Client: A tryptophan set in a helix marks the site on my target, snaclec 5-like from Siluroidei, and the binder is a nanobody.

The target sequence, possibly a single domain, is: MNAVKDVLNGREEHFWIGLKQVNSTSSTGNDKRSWVWSDNTQFSYEYWNDNEPNNNGTENCVEILKASEKNKWNDAECHYKIRSVCYKKRTPLIVIAEKKTWKEALKFCRQNHVDLVSVYSQEMQDWVEVVTKNASTNMWIGLRHTCALGFWYWVRGEMICYQNWAPGNGTVEDCGDVERTGAVLSESKKWVSLPQTDELSFICITF

The starting nanobody is: DVQLVESGGGLVQPGGSLRLSCAASESFFNLYMPAWYRQGPGEQRELVAVINSENGQAYADSVKGRFTISRDNAKNMVYLLMSNLRPEDTAVYYCNRADLGPWGQGTQVTVSS

Predicted structure:
Amino acid sequence: MNAVKDVLNGREEHFWIGLKQVNSTSSTGNDKRSWVWSDNTQFSYEYWNDNEPNNNGTENCVEILKASEKNKWNDAECHYKIRSVCYKKRTPLIVIAEKKTWKEALKFCRQNHVDLVSVYSQEMQDWVEVVTKNASTNMWIGLRHTCALGFWYWVRGEMICYQNWAPGNGTVEDCGDVERTGAVLSESKKWVSLPQTDELSFICITF
Amino acid sequence: DVQLVESGGGLVQPGGSLRLSCAASESFFNLYMPAWYRQGPGEQRELVAVINSENGQAYADSVKGRFTISRDNAKNMVYLLMSNLRPEDTAVYYCNRADLGPWGQGTQVTVSS
């Protein structure tokens, strides 16, 4: 809220925020209303004005009230024309749609950005899922199995503590063929071992 | 381009020791997994040792227990301490970043009586 209040700078106007009401219906026919952020962020922080949200059933959008009302939230009808407050999350990831072998993708990321993405935490996995939301193909990430040493590692050097391997992946590899590298599956977003010679889209980390 | 300069090679008797050095021209070297490679006469270049940013180390089976990789981030240096050297360790030794980027001249290690 403090960052939003700074942008609003004491204005005496109402603004839309990215919170909207969604209907959910259970198999019992119960109509239960809930709120969701437009960026799919989990709804947990609340700053409702007194007696809000009122249960009107027609007020499915949320506005920030004017500064004289302490910029508290109110539910309102979505067709009202008021200004919006937007913010930018700075994504650390870029998807490169052009298909390349794993080594070519690594070289591209190191020359044009920072590196292939290392998914060392749930937070990074969440970013991967955001930037790959509409992906239809598997995508390279910075995982490599080295047959000379017999283990998986992040090429950027982070420890492998967080894991999200698809079943049957991420163990010792059969090294009778090409070396294997890690990709994110387009549907499940889990990690898979694939031959490094496959050509896939890929994900670079930008900072 | 990051320039890597290998040094510290030489002639040594079997059972002897050497310490190789790899100097990087840029300080971001500590953000990558520097590695030592070697290439014997008529052989392909092979990975010998790697070290990650948290000093985690891994070695080829042929050198485990005899070689130690280390890093000094303040000096932009990576080292390979080679102990109990054998004639089959004779090679040109190189440092590189994940098998990518330009290779240096390397440093010759010769193990013979």

Consultant: Every structure and outcome here reflects a computed picture of the interface, with nothing measured in a lab. Numbering runs sequentially along each chain, without an antibody scheme.

Client: The first step mutates the binder with M33L in CDR1 and D99G in CDR3. What happens?

Consultant: The starting design has no reliable placement on the target, so the old residues have no assignable partners. Predicted affinity falls. The variant is also unplaced, leaving no contacts to explain the drop.

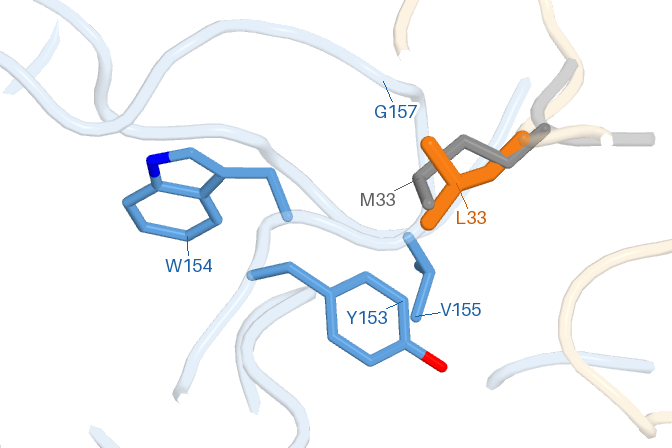
M33L near target Tyr153, Trp154, Val155 and Gly157, with the old side chain gray, the new one orange and target residues blue. These views use one predicted model apiece and draw its polar contacts as dashes; the description keeps to bonds found in a majority of the models.

Client: What about A58Y in CDR2 and A98M in CDR3, again from the start?

Consultant: Neither alanine has a known partner. Predicted affinity rises, making this the current lead. Tyr58 rests against target Leu149 and Phe151, while Met98 meets target Tyr153 and hydrogen-bonds through its backbone to Arg144. Larger side chains probably reach this hydrophobic patch better, though neither mutation can take sole credit.

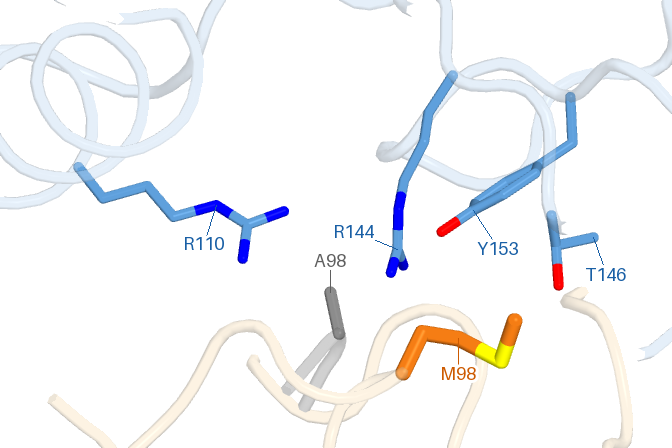
A98M beside target Arg110, Arg144, Thr146 and Tyr153.

Client: And adding Y32F and M98I to that?

Consultant: Binder Tyr32 lies against target Arg156, and Met98 engages Arg144 and Tyr153. The pair is predicted to destabilize the complex. Phe32 keeps Arg156 and Ile98 keeps Tyr153, but the hydrogen bond disappears, and binder Leu100 loses target Trp102 and Arg144. Isoleucine branches close to the backbone, which may distort CDR3.

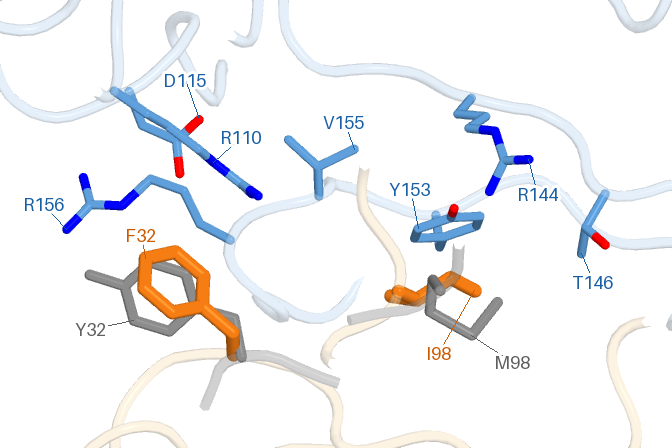
M98I and Y32F with target Arg144, Tyr153 and Arg156.

Client: How does L100I fare alone?

Consultant: Leu100, in CDR3, nestles among target Trp102, Lys103, Leu106, Arg144 and Val155. Predicted affinity falls, so leucine stays. Ile100 retains only Leu106. Since the two are equal in size, this hollow seems to select for shape.

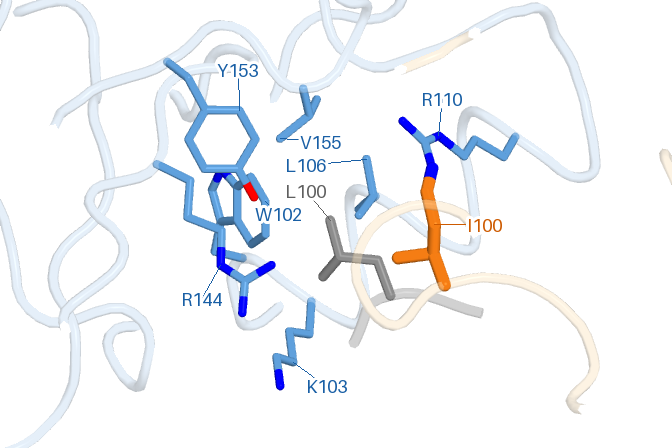
L100I among target Trp102, Lys103, Leu106, Arg144 and Val155.

Client: What does P34M do?

Consultant: Pro34, in CDR1, has no lasting contact with the target. The mutation is predicted to stabilize the complex and joins the current lead. Met34 has no steady partner either, but the pose shifts: binder Met33 gains target Phe151, while framework Leu47 leaves target Ala148. The benefit looks indirect, perhaps from releasing proline's constraint on the backbone.

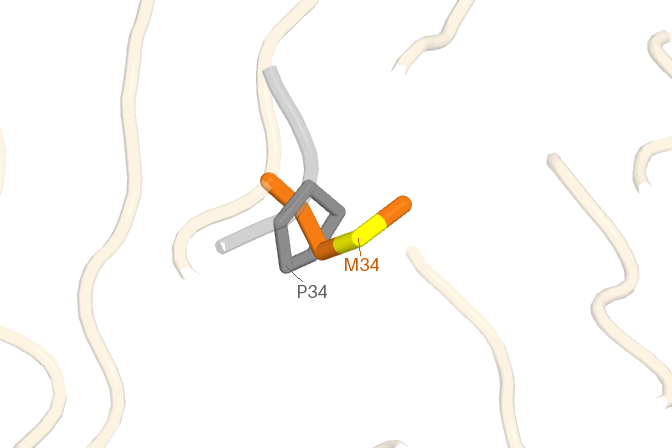
P34M, with no target residue near enough to draw.

Client: Suppose M33L comes with N55G in CDR2.

Consultant: Met33 sits on target Phe151 and Tyr153, whereas Asn55 has no regular partner. Predicted affinity falls, and the pair is dropped. Leu33 touches Tyr153 and Gly157, Gly55 stays unengaged, and binder Leu47 regains Ala148. Losing Phe151 or loosening CDR2 could matter here, but the effects cannot be separated.

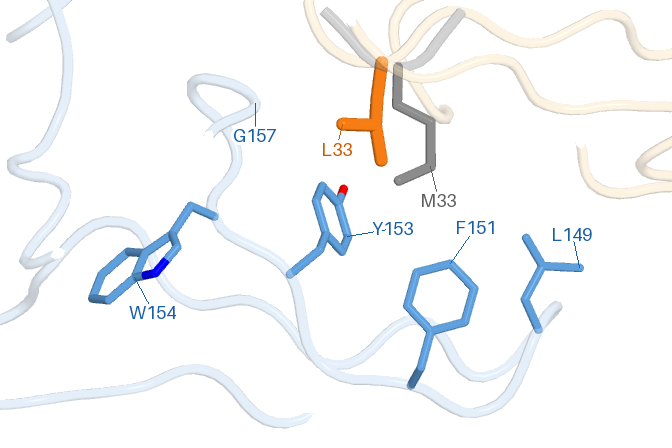
M33L near target Phe151, Tyr153 and Gly157.

Client: What about L31P and Y32I in CDR1?

Consultant: Leu31 leans on target Arg156, which Tyr32 only grazes. This step is predicted to destabilize the complex. Pro31 merely brushes Arg156 and Gly157, and Ile32 remains marginal, although binder Leu47 recovers Ala148. Proline may restrict the loop unfavorably.

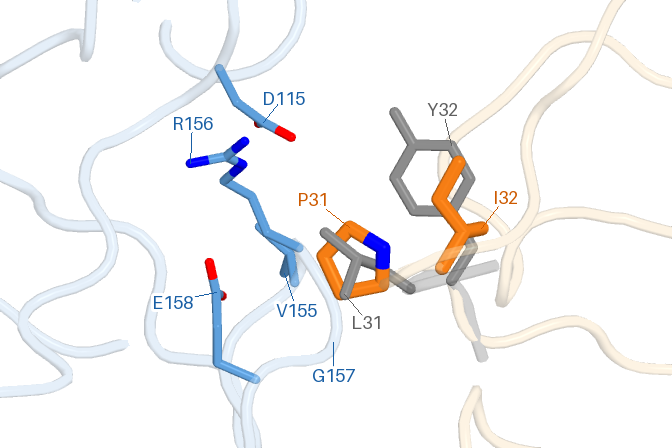
L31P and Y32I near target Arg156 and Gly157.

Client: And L31R, Y32V, V50Q and R97K together?

Consultant: Leu31 and Tyr32 border target Arg156, Val50 in CDR2 contacts Leu149, and Arg97 in CDR3 lies near the target's similarly charged Arg110. Predicted affinity falls sharply. No dependable pose remains, so any cause is conjecture, but a positive charge beside Arg156 and a polar amide against Leu149 are plausible liabilities.

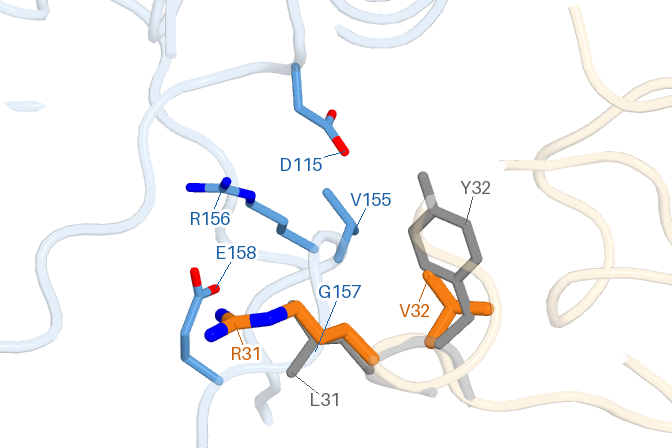
L31R and Y32V laid onto the earlier design's pose, near target Asp115, Arg156 and Glu158.

Client: How do F28Y and S53L compare with the current lead?

Consultant: Phe28 in CDR1 contacts target Val114, and Ser53 in CDR2 skims Gly157 and Met159. They are predicted to destabilize the complex greatly when changed this way. Tyr28 loses Val114, Leu53 presses on Gly157, and binder Met33 loses Phe151 as Leu47 regains Ala148. Bulk at position 53 may displace the binder, though F28Y could contribute.

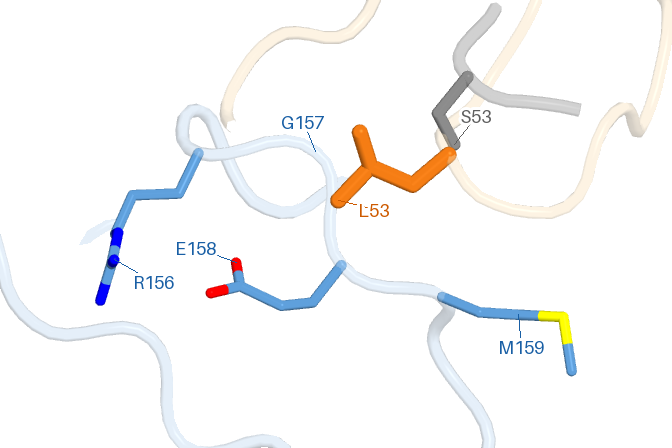
S53L beside target Arg156, Gly157, Glu158 and Met159.

Client: What follows from F28V, L31V, E54L and Y58K?

Consultant: The old residues touch target Val114, Arg156, Met159 and Leu149, respectively. Predicted affinity falls. Val28 disengages, Val31 only grazes Arg156 and Gly157, Leu54 keeps Met159, and Lys58 moves to Phe151. Binder Leu47 and Val50 gain Ala148 and Phe151, apparently too little to offset the thinner packing elsewhere.

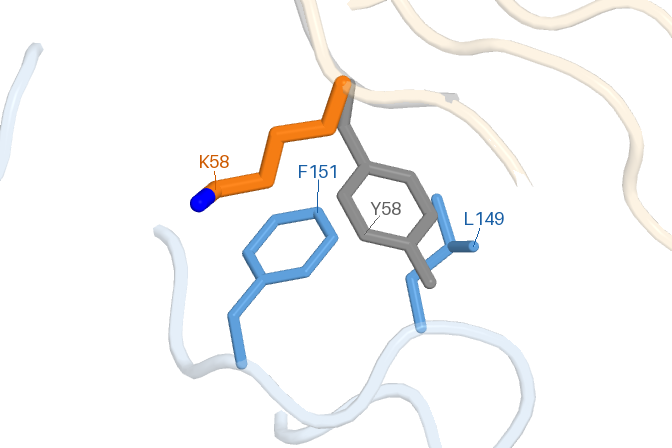
Y58K near target Leu149 and Phe151, with the old binder laid onto the new pose.

Client: What if E54G accompanies M98I?

Consultant: Glu54 rests on target Met159, while Met98 holds Tyr153 and bonds to Arg144. Predicted affinity falls steeply, and the binder can no longer be placed with confidence. M98I has now appeared in two setbacks, which casts suspicion on it without isolating it.

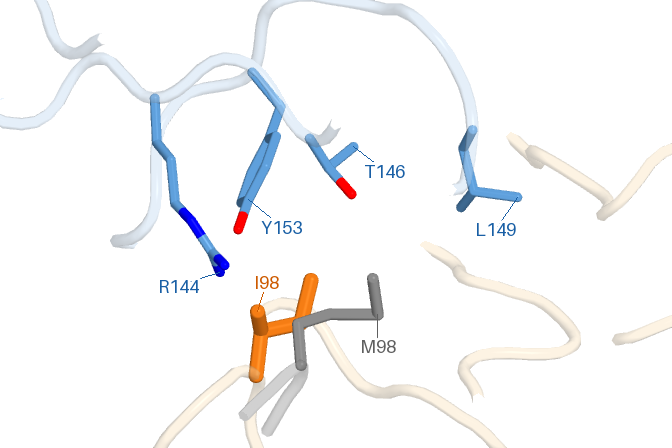
M98I with target Arg144, Thr146, Leu149 and Tyr153.

Client: How about L31P, Y32D, E54G and Y58L?

Consultant: Leu31 and, faintly, Tyr32 touch target Arg156; Glu54 meets Met159 and Tyr58 meets Leu149. The combination is predicted to destabilize the complex. In a shifted pose, Pro31 keeps Arg156, Gly54 disengages and Leu58 moves to Phe151, while binder Met33 loses Phe151 and Leu100 loses Val155. Asp32 lands near target Asp115, so repulsion is one likely cost.

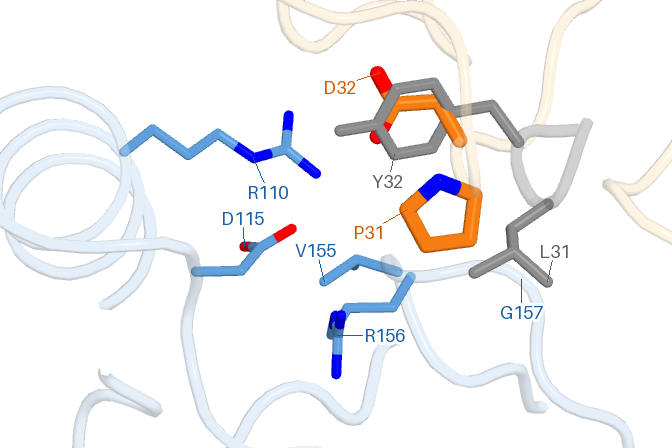
Y32D and L31P near target Arg110, Asp115 and Arg156.

Client: And S53W by itself?

Consultant: Ser53 lightly touches target Gly157 and Met159. Predicted affinity falls a long way. Trp53 lies against Gly157 and Glu158, and binder Glu54 loses Met159 while Leu47 regains Ala148. This lone mutation suggests there is little room for bulk beside the target's loop.

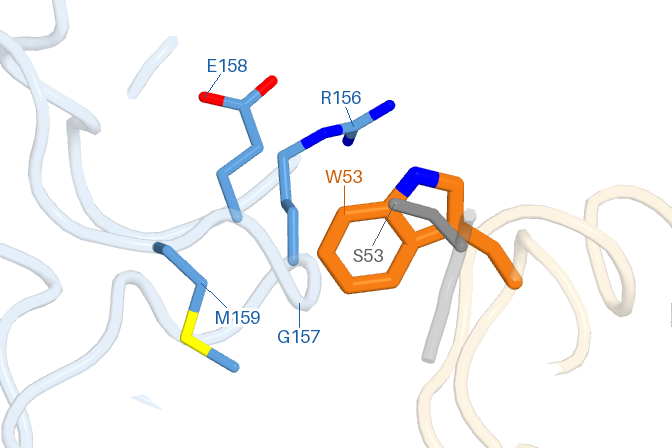
S53W beside target Gly157, Glu158 and Met159.

Client: What comes of Y32F, M33L, E54G and Q57A?

Consultant: Tyr32 grazes target Arg156, Met33 covers Phe151 and Tyr153, Glu54 touches Met159, and Gln57 in CDR2 has no steady partner. Predicted affinity rises, and all four enter the current lead. Phe32 still grazes Arg156, Leu33 meets Tyr153 and Gly157, and Gly54 and Ala57 are unengaged. Binder Leu47 regains Ala148, and Arg97 adds a hydrogen bond to the backbone of target Arg156. The loops may settle better together. Three of these mutations appeared in earlier setbacks, so context seems to matter.

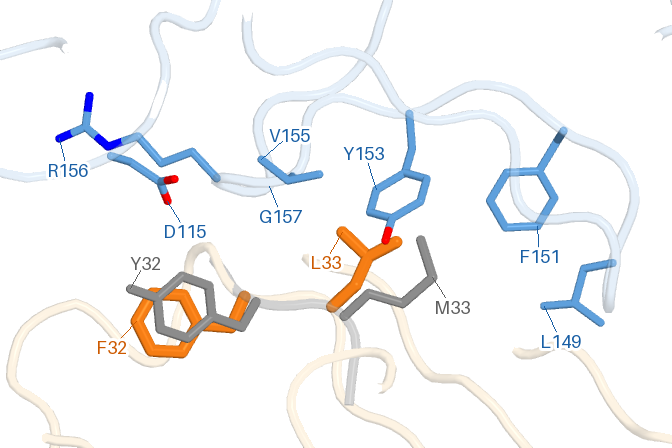
M33L and Y32F near target Phe151, Tyr153, Arg156 and Gly157.

Client: From there, what do L31W, Y58L, M98L and L100M do?

Consultant: Leu31 skims the target from Arg156 to Glu158, and Tyr58 covers Leu149 and Phe151. Met98 engages Arg144 and Tyr153, and Leu100 fills the hollow by Trp102. The set is predicted to destabilize the complex severely. No trustworthy pose survives, probably because three fitted side chains change shape at once, despite staying hydrophobic.

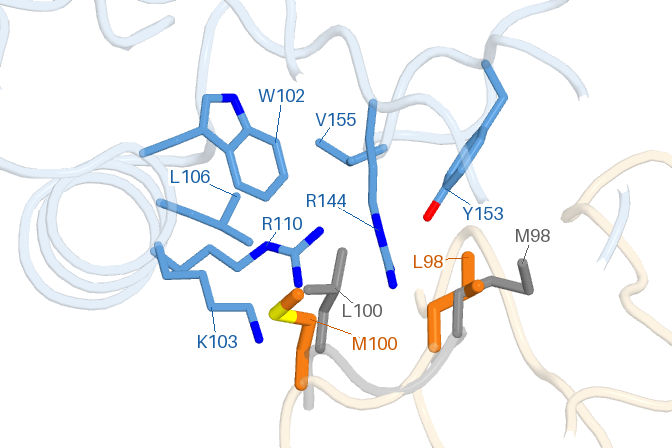
L100M and M98L among target Trp102, Leu106, Arg144 and Tyr153.

Client: And L31I, V50A, S53A and R97K?

Consultant: Leu31 skims that same loop, Val50 contacts target Leu149, and Ser53 hydrogen-bonds to the Gly157 backbone. Arg97 lies against target Arg110 despite their like charges, forms a salt bridge with Asp115, and bonds to the backbones of Val155 and Arg156. Predicted affinity falls sharply. Ile31 stays peripheral, Ala50 scarcely reaches Leu149, Ala53 disengages, and binder Leu33 loses Gly157. Lys97 keeps only the unfavorable closeness to Arg110. The lost polar bonds probably matter, since alanine lacks a hydroxyl and lysine cannot match arginine's spread of donors.

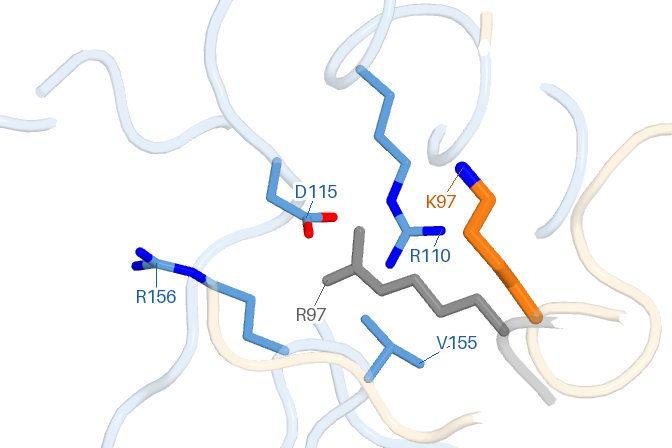
R97K with target Arg110, Asp115, Val155 and Arg156.

Client: Which design comes out best overall?

Consultant: The one carrying Y32F, M33L, P34M, E54G, Q57A, A58Y and A98M. Its predicted affinity is far above the start's, with moderate confidence in the modelled interface.

Its sequence is: DVQLVESGGGLVQPGGSLRLSCAASESFFNLFLMAWYRQGPGEQRELVAVINSGNGAYYADSVKGRFTISRDNAKNMVYLLMSNLRPEDTAVYYCNRMDLGPWGQGTQVTVSS

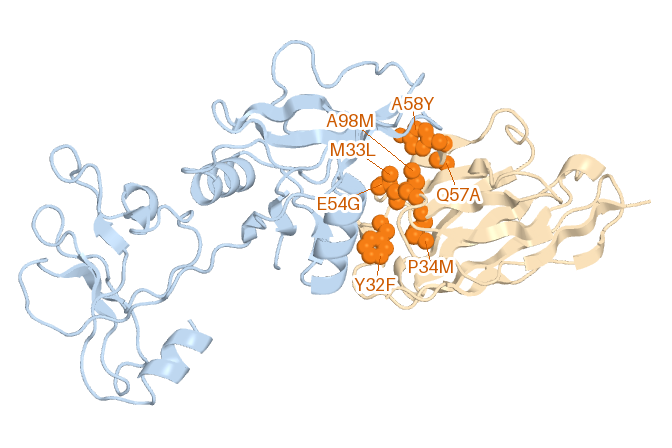
The whole final complex, with the target pale blue, the binder pale orange and side chains that differ from the start as orange spheres.

Client: So what does this target want from a binder?

Consultant: The predictions favor closely fitted hydrophobic groups edged by hydrogen bonds. In CDR3, that means Leu100 against target Trp102, Leu106, Arg144 and Val155; Met98 on Tyr153, with its backbone bonded to Arg144; and Arg97 reaching Asp115 and the loop backbone. Binder Tyr58, Val50 and Leu47 cover the target patch of Ala148, Leu149 and Phe151, while binder Leu33 meets Tyr153 and a small, polar Ser53 bonds to Gly157. Methionine is preferred to proline at binder position 34, apparently indirectly.

The clearest things to avoid are bulk at binder position 53 and isoleucine at 100. Less certainly, because they only come in combinations, the predictions disfavor isoleucine at 98, lysine at 97, proline at 31 and a negative charge at 32.